The starting design was a 64-residue minibinder aimed at ribosomal-protein-alanine N-acetyltransferase from Chloroflexota. All the structures and outcomes described here came from computer predictions, and none from experiment.

Target sequence: MPKSKTICPFACRAMVPDDIEQANAIEKDAFPDLFPPTSFSKELKRDRATILVAEVNENATGWQELIPPRQDNISNSNLYRNGYTGYGKGQKFLTGLLMFWEMAGEAHIISVGVRRNFRRRGIGELLMLNCFSKCVQNSYSAISLEVRSSNRAAQELYLKHGFLVEGIRKAYYSDNREDALIMNARNILSRSHLQRMTDRKKTYTELHGQLTEIS

Starting design: DRAERRREALAIFERFLEQYAAWVPREDGLSVSKLNAEPVAENPDFFEFAFRVGDEERPVRIYL

The predicted pose of the binder on its target:
């Protein structure tokens, strides 16, 4: 059966204030040593910050099997002890987030976080595809980021989306003195980059199912 | 001092190239090599080296 007929079980959208508690939980899960934690309430008010979230797509068949049961009342549920805080009645379950800042017509990705139990399901790429789409829509000319030299999965993802290594910061990460790679995707408004985005999106939907657009 | 810092930057650059060469060609089949052990640019903030990916020359800046 062609995979192009299935619906991707995840969908990307802009963060809203109701997402903040789950965003905090995602950050703690993805970056347990991060201090101080991000103030998402401040970042949502910052004109040049954009925060994208990846939610479980309730249009996909079997989506309920992907997430923990919703908390219907106050209880001593293991869900709160396992970092699923903020997922309650009427809310969609969030699996990851991406935040970027704009300066002088270029974007800098501040963080990309995916819940550990949801890694290797295409959520990082979904967030990245939407980041590029948003940046192109806003006519930004380039996107930059830092990434750990040991994080090959992330580096491979960024290379597929047109990032190149342009610098290395020695001992950038204080926890283990790991170097950071500075990566840039330049000329993202060019025909060749827009074609790359089209090709990446096609490969993504063939592998993960059709995307659901959220306005 | 600067000579020691240059040697340190070169070591970081060479380690980067070994890692980059080990996995970048998996999709593209491109070769990766350094062009020269000497920086192509430097200032107090960085040493810049050049390397090649296929037919394309690329700079990389090492910030100590």
């Amino acid at each position: 059966m062609p995979k192009s007929k299935t619906i991707c079980p995840f969908a990307c959208r802009a963060m809203v204030p109701d997402d903040i508690e789950q965003a905090n939980a995602i950050e703690k899960d993805a970056f347990p040593d991060l201090f101080p934690p991000t103030s998402f309430s401040k970042e949502l008010k910052r004109d040049r910050a954009t925060i994208l979230v990846a939610e479980v797509n309730e249009n996909a068949t079997g989506w309920q099997e992907l997430i923990p049961p919703r908390q219907d009342n106050i209880s001593n549920s293991n869900l709160y002890r396992n970092g699923y805080t903020g997922y309650g009645k009427g809310q969609k379950f969030l699996t990851g987030l991406l935040m970027f800042w704009e300066m002088a017509g270029e974007a800098h990705i501040i963080s990309v976080g995916v819940r550990r139990n949801f890694r290797r399901r295409g959520i990082g790429e979904l967030l990245m595809l939407n980041c590029f789409s948003k940046c192109v829509q806003n006519s930004y000319s380039a996107i930059s980021l830092e990434v750990r030299s040991s994080n090959r999965a992330a580096q491979e993802l960024y290379l597929k989306h047109g990032f190149l290594v342009e610098g290395i910061r020695k001992a950038y990460y204080s926890d283990n003195r790991e170097d950071a790679l500075i990566m840039n995707a330049r000329n993202i408004l060019s025909r060749s980059h827009l074609q790359r985005m089209t090709d990446r999106k096609k490969t993504y939907t063939e592998l993960h199912g059709q995307l659901t657009e959220i306005s | 001092d600067r000579a020691e810092r240059r040697r340190e930057a070169l070591a970081i650059f060479e380690r980067f190239l070994e890692q980059y060469a080990a996995w970048v060609p998996r999709e593209d089949g491109l070769s990766v090599s350094k062009l020269n052990a000497e920086p192509v640019a430097e200032n107090p903030d960085f040493f810049e080296f050049a390397f090649r990916v296929g037919d394309e020359e690329r700079p990389v800046r090492i910030y100590l």

Residues numbered up to 64 belong to the binder, and all higher numbers to the target. The binder's fourth strand paired with a target strand, R61 making backbone hydrogen bonds to E166 and I168, and Y63 to I168 and K170. Around this pairing, R58, V60, I62 and L64 rested against the target between L164 and K170.

The binder's first helix supplied the rest of the interface. E8 and R15 formed salt bridges with K170 and D179, while I12 and F16 met the nonpolar side chain of I168. Farther along, W23 lay against R152, Q155, E156 and L159 on a target helix.

The first candidate was I12Y's helix change paired with one on the strand: I12→Y + R58→K. I12 had touched I168 and K170, and R58 had touched L164. With these changes, the complex was predicted to form less readily. Y12 reached D179 as well, but K58 let go of L164, and W23 traded Q155, E156 and L159 for V165 and L181. The larger ring at 12 may have displaced the helix, though either change could have been responsible.

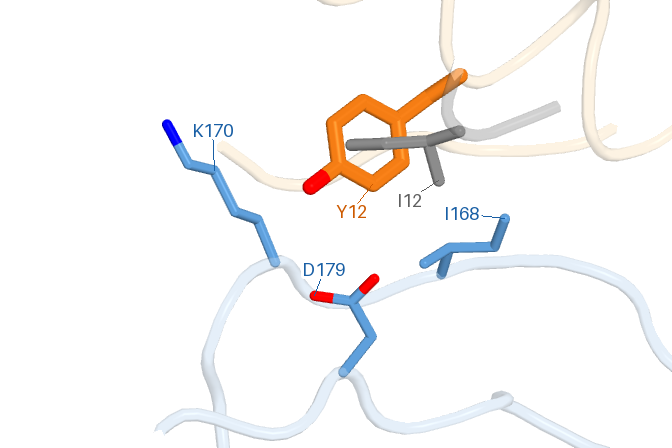
I12→Y beside target I168, K170 and D179, with the old side chain in gray, the new one in orange and the target's residues in blue. Only one of the repeated predictions is pictured each time, with dashes for its possible hydrogen bonds; the description keeps to bonds found in a majority of the models.

Next came Q19→N + E27→R + R58→Q + R61→A. Q19 had grazed S149 and R152, E27 had no stable contact, R58 lay on L164, and R61 paired with the target strand. Upon these changes, the modelled complex formed far less readily. A61 kept the backbone bonds and F16 gained L181, but Q58 only brushed L164. Alanine favors strands less than arginine does, so it may have made the pairing less secure.

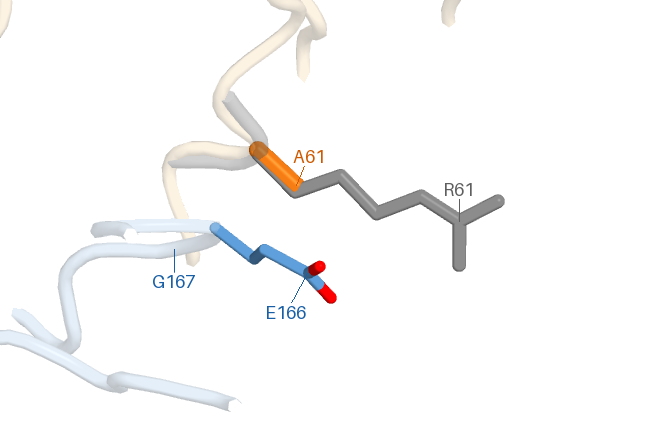
R61→A near target E166 and G167.

E18→P + R61→K changed a helix residue with no lasting target contact, along with the same strand-pairing arginine. As a result, predicted affinity decreased. K61 preserved the backbone bonds, and Y20 even gained a contact with V165. Proline lacks the backbone hydrogen that a helix needs, which makes P18 the likelier cause.

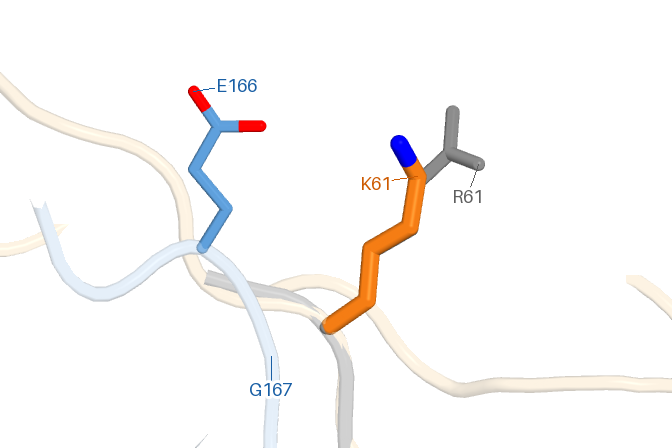
R61→K near target E166 and G167.

Q19→E + Y63→R replaced a glutamine at the fringe of the site and a tyrosine that, besides its backbone bonds, lay against R169 and I182. In the computational screen, the pair was predicted to weaken binding greatly. The binder could not be placed reliably, so there were no new contacts to read. An arginine at 63 would plausibly lose the ring's packing and put a positive charge beside R169.

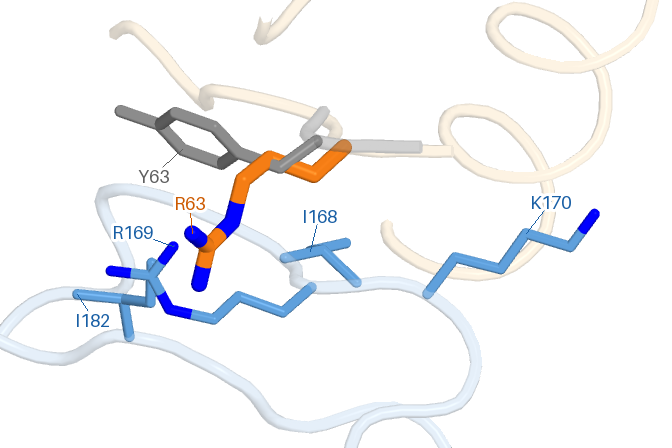
Y63→R among target I168, R169, K170 and I182, with the variant laid onto the earlier design's pose.

F16→L + Y63→R combined that arginine with a change to the ring that covered V165 and I168. The computed effect on binding was strongly unfavorable, and again no dependable pose emerged. Two such results sharing R63 cast suspicion on it, although it was never tested alone.

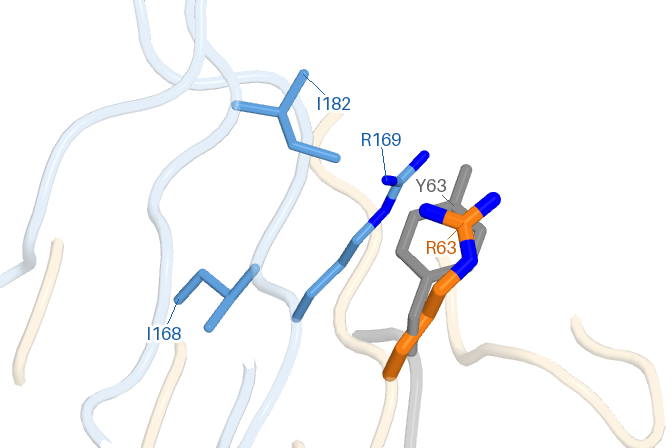
Y63→R with target I168, R169 and I182.

The starting design was still the best design so far when it received F16→W + P59→M. F16 sat on V165 and I168, while P59 only skimmed V165 and E166. So modified, the binder was expected to form its complex more readily. W16 extended to L181 and M59 remained peripheral, while L64 loosened its contact with K170. The larger ring may have covered the nonpolar patch better, and removing a proline may have regularized the strand. Both changes were carried forward.

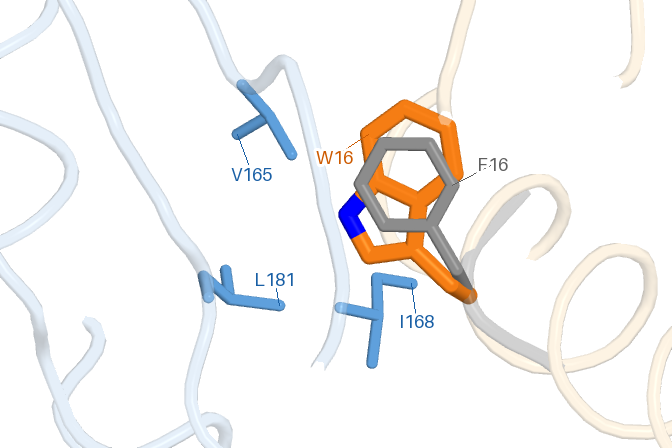
F16→W against target V165, I168 and L181.

D28→Y + D45→E altered a helix residue and a loop residue, neither in regular contact with the target. Upon these changes, the complex was predicted to form about as readily. Y28 reached L159, while E45 stayed clear of the target. An added contact at the rim apparently counted for little, and neither change was kept.

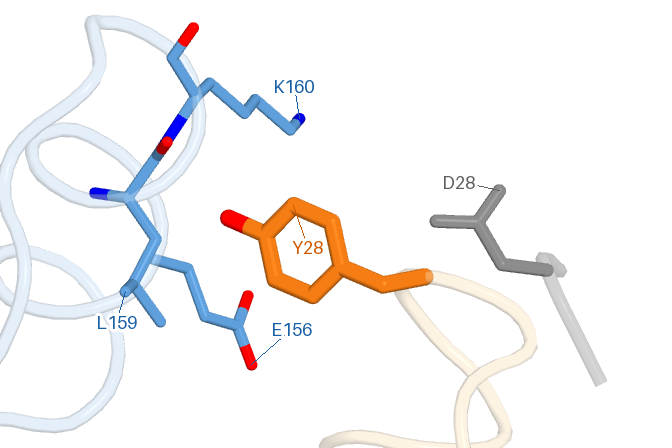
D28→Y near target E156, L159 and K160, with the old binder laid onto the new pose.

In E8→K + R61→K + I62→L + L64→M, the outgoing residues were the salt-bridge partner of K170, the strand-pairing arginine, an isoleucine on I168 and a leucine grazing K170. As a result of the four changes, computed affinity fell sharply. The backbone bonds survived and L62 touched both I168 and K170, but K8 lost the salt bridge, I12 left I168, and W16 left L181. Reversing the charge opposite K170 may have pushed the helix away.

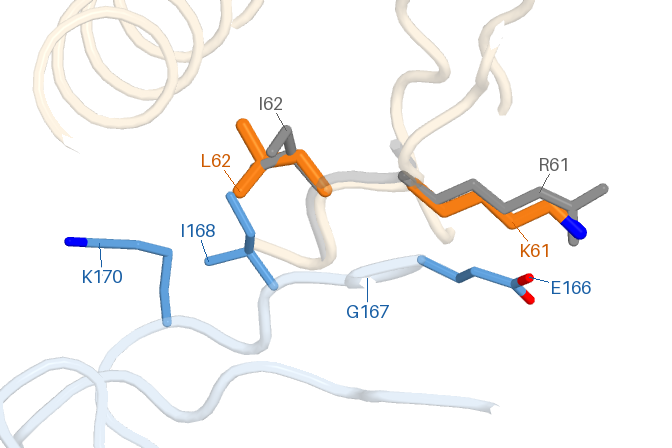
R61→K and I62→L alongside target E166, G167, I168 and K170.

R2→L + N43→T + R58→Q + R61→K changed two residues away from the interface, plus the arginines that touched L164 and paired with E166 and I168. The screen predicted that this would strengthen binding. Q58 and K61 made the same contacts as their predecessors, and L2 and T43 made none, so the contacts did not explain the gain. All four were adopted. Q58 and K61 had both appeared in poorer candidates, a reminder that a combined result does not judge each of its parts.

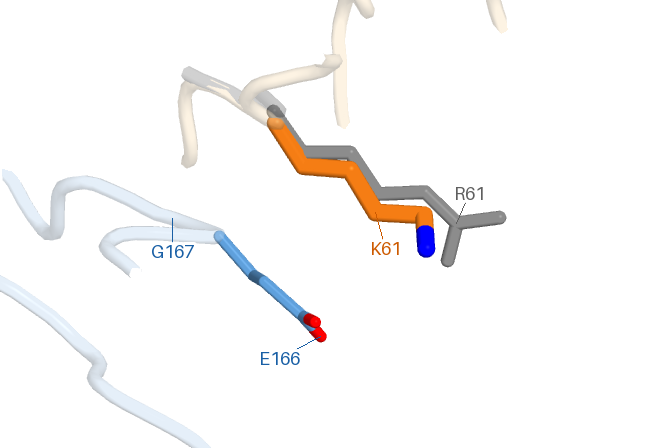
R61→K next to target E166 and G167.

W16→F + K61→A shrank the ring on V165, I168 and L181 and shortened the strand-pairing lysine. The predicted effect on binding was highly unfavorable. Yet F16 touched the same target residues, and A61 retained the backbone bonds. Less buried surface or a less stable strand might account for this. Both candidates containing A61 had fared much worse, hinting that the side chain mattered even where the bonds came from the backbone.

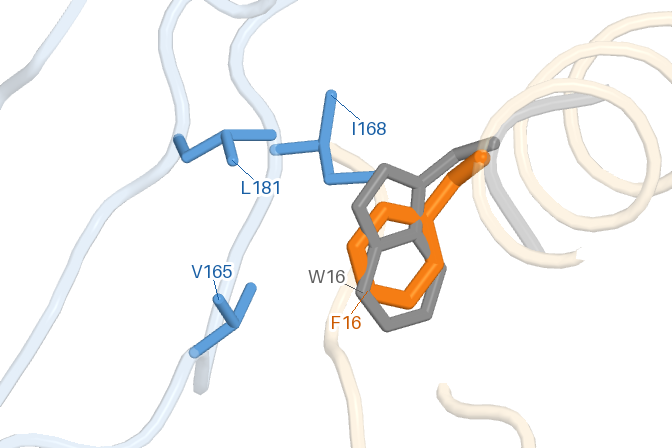
W16→F facing target V165, I168 and L181.

I12→R + R15→D replaced the isoleucine on I168 and K170 and an arginine that by then only brushed D179. With this pair, the complex was expected to form less readily. R12 made a salt bridge with D179, but it lost I168 and brought its positive charge close to K170, while D15 made no lasting contact. The new bridge probably did not repay the lost nonpolar packing and the repulsion.

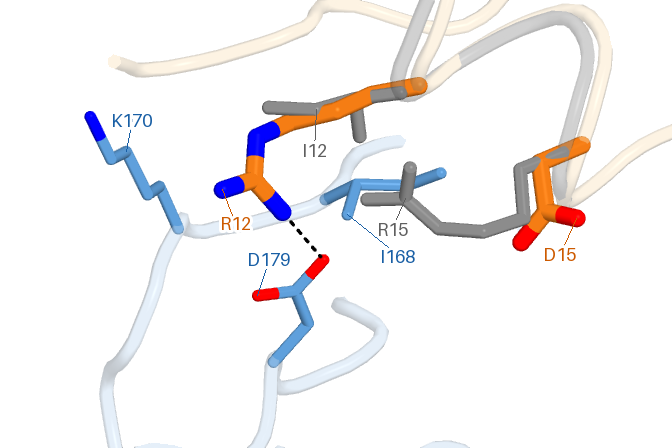
I12→R and R15→D near target I168, K170 and D179.

Another candidate was I12→E + E27→Y + Q58→L + L64→Y. I12 lay on I168 and K170, E27 was free, Q58 touched L164, and L64 skimmed K170. Upon these changes, the modelled complex formed much less readily. No trustworthy pose was found. A carboxylate between nonpolar I168 and acidic D179 could be costly, but the other changes may have contributed.

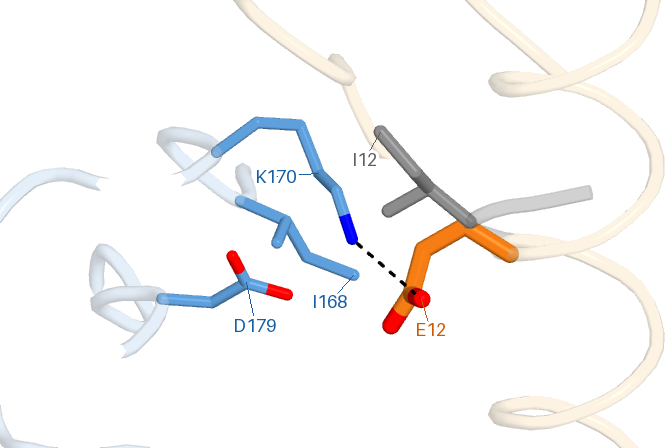
I12→E with target I168, K170 and D179.

W16→Y + E27→P changed the ring covering V165, I168 and L181 and the uninvolved glutamate late in the helix. As a result, predicted affinity dropped steeply. The binder took a different pose, with Y16 on L164 and E166 and P27 off the target. The hydroxyl may have suited the nonpolar patch poorly, or the proline may have distorted the helix.

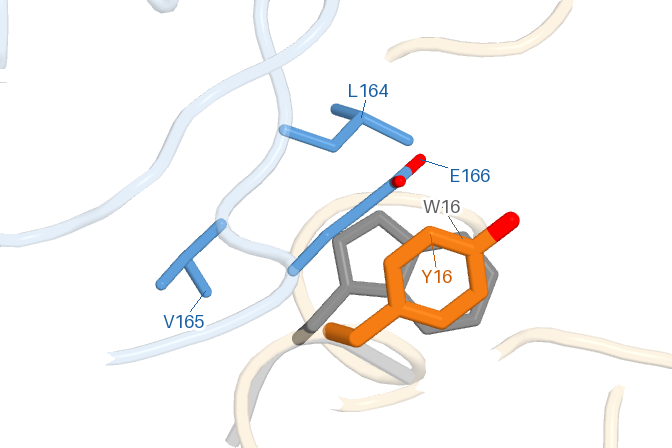
W16→Y with target L164, V165 and E166, the old binder laid onto the new pose.

I12→T + E27→Q + Q58→M + I62→R replaced both isoleucines touching I168, along with the free glutamate and the glutamine on L164. In the screen, the set was predicted to weaken binding severely. The binder's position was too uncertain to assign contacts. Polar residues at both 12 and 62 would likely deprive I168 of much of its nonpolar cover.

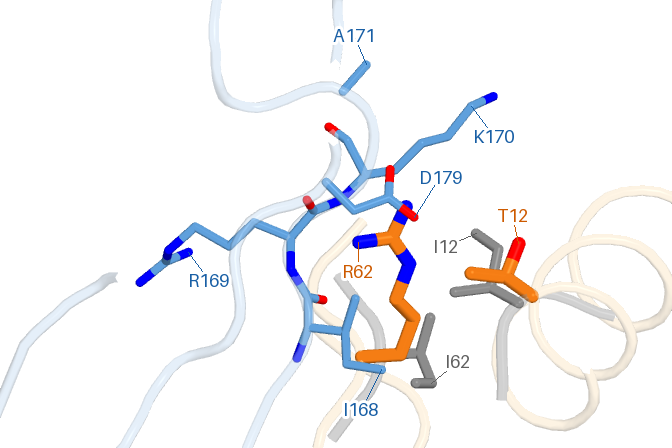
I12→T and I62→R near target I168, R169, K170, A171 and D179, with the variant laid onto the earlier design's pose.

V24→L + E27→I involved a valine that grazed L159 and, once more, the glutamate with no stable partner. The computed effect on binding was favorable. I27 settled against E156 and Y20 gained V165, while L24 still only brushed L159 and W16 lost L181. Replacing an acid near E156 may have eased repulsion while adding packing, and leucine suits a helix better than valine. The pair joined the best design so far.

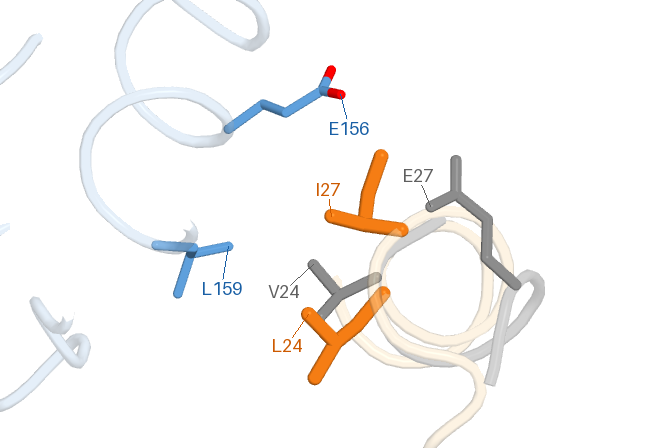
E27→I and V24→L beside target E156 and L159, with the old binder laid onto the new pose.

E8→A + Q19→M + Y63→F + L64→P changed the salt-bridge partner of K170, the tyrosine on R169 and I182, and two residues in glancing contact, Q19 with R152 and L64 with K170. So altered, the binder was predicted to form its complex far less readily. F63 kept the tyrosine's contacts, and M19 and P64 stayed marginal, but A8 lost K170 and Y20 lost V165. The missing salt bridge was a plausible cause, consistent with the earlier candidate containing K8.

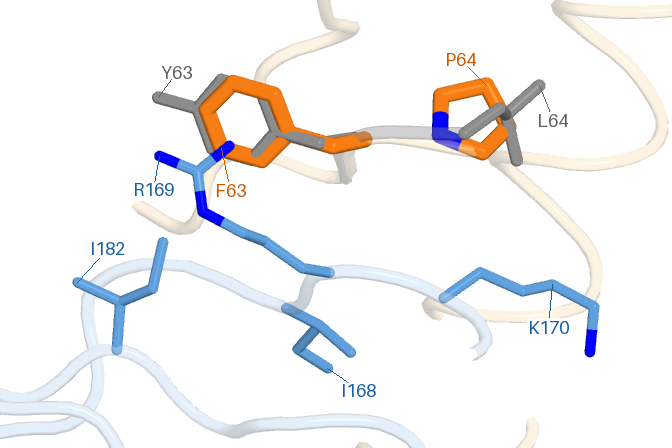
Y63→F and L64→P near target I168, R169, K170 and I182.

The best design overall carried R2→L + F16→W + V24→L + E27→I + N43→T + R58→Q + P59→M + R61→K. Its predicted binding was far better than that of the start, and its interface was modelled with confidence.

Final design: DLAERRREALAIFERWLEQYAAWLPRIDGLSVSKLNAEPVAETPDFFEFAFRVGDEEQMVKIYL

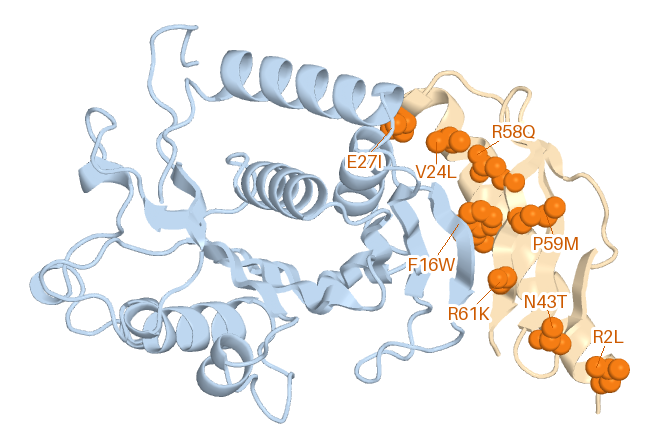
The whole final complex, with the target in pale blue, the binder in pale orange and the side chains that differ from the start as orange spheres.

For this target, the predictions favor a binder strand that pairs with the backbone of E166, I168 and K170, with a long side chain such as lysine at 61 and an aromatic ring at 63 over R169 and I182. They favor nonpolar cover for I168 and V165, supplied by I12, W16, Y20, V60 and I62, and an acid at 8 opposite K170. Against the target helix, the preferred design placed tryptophan at 23 and isoleucine at 27, while glutamine at 58 sufficed for L164.

The predictions disfavor charged or polar replacements at 12, arginine at 62 or 63, alanine at 61, loss of the acid at 8, and proline in the binding helix. Because every candidate combined changes, these preferences remain inferences, and they are firmest where different combinations pointed the same way.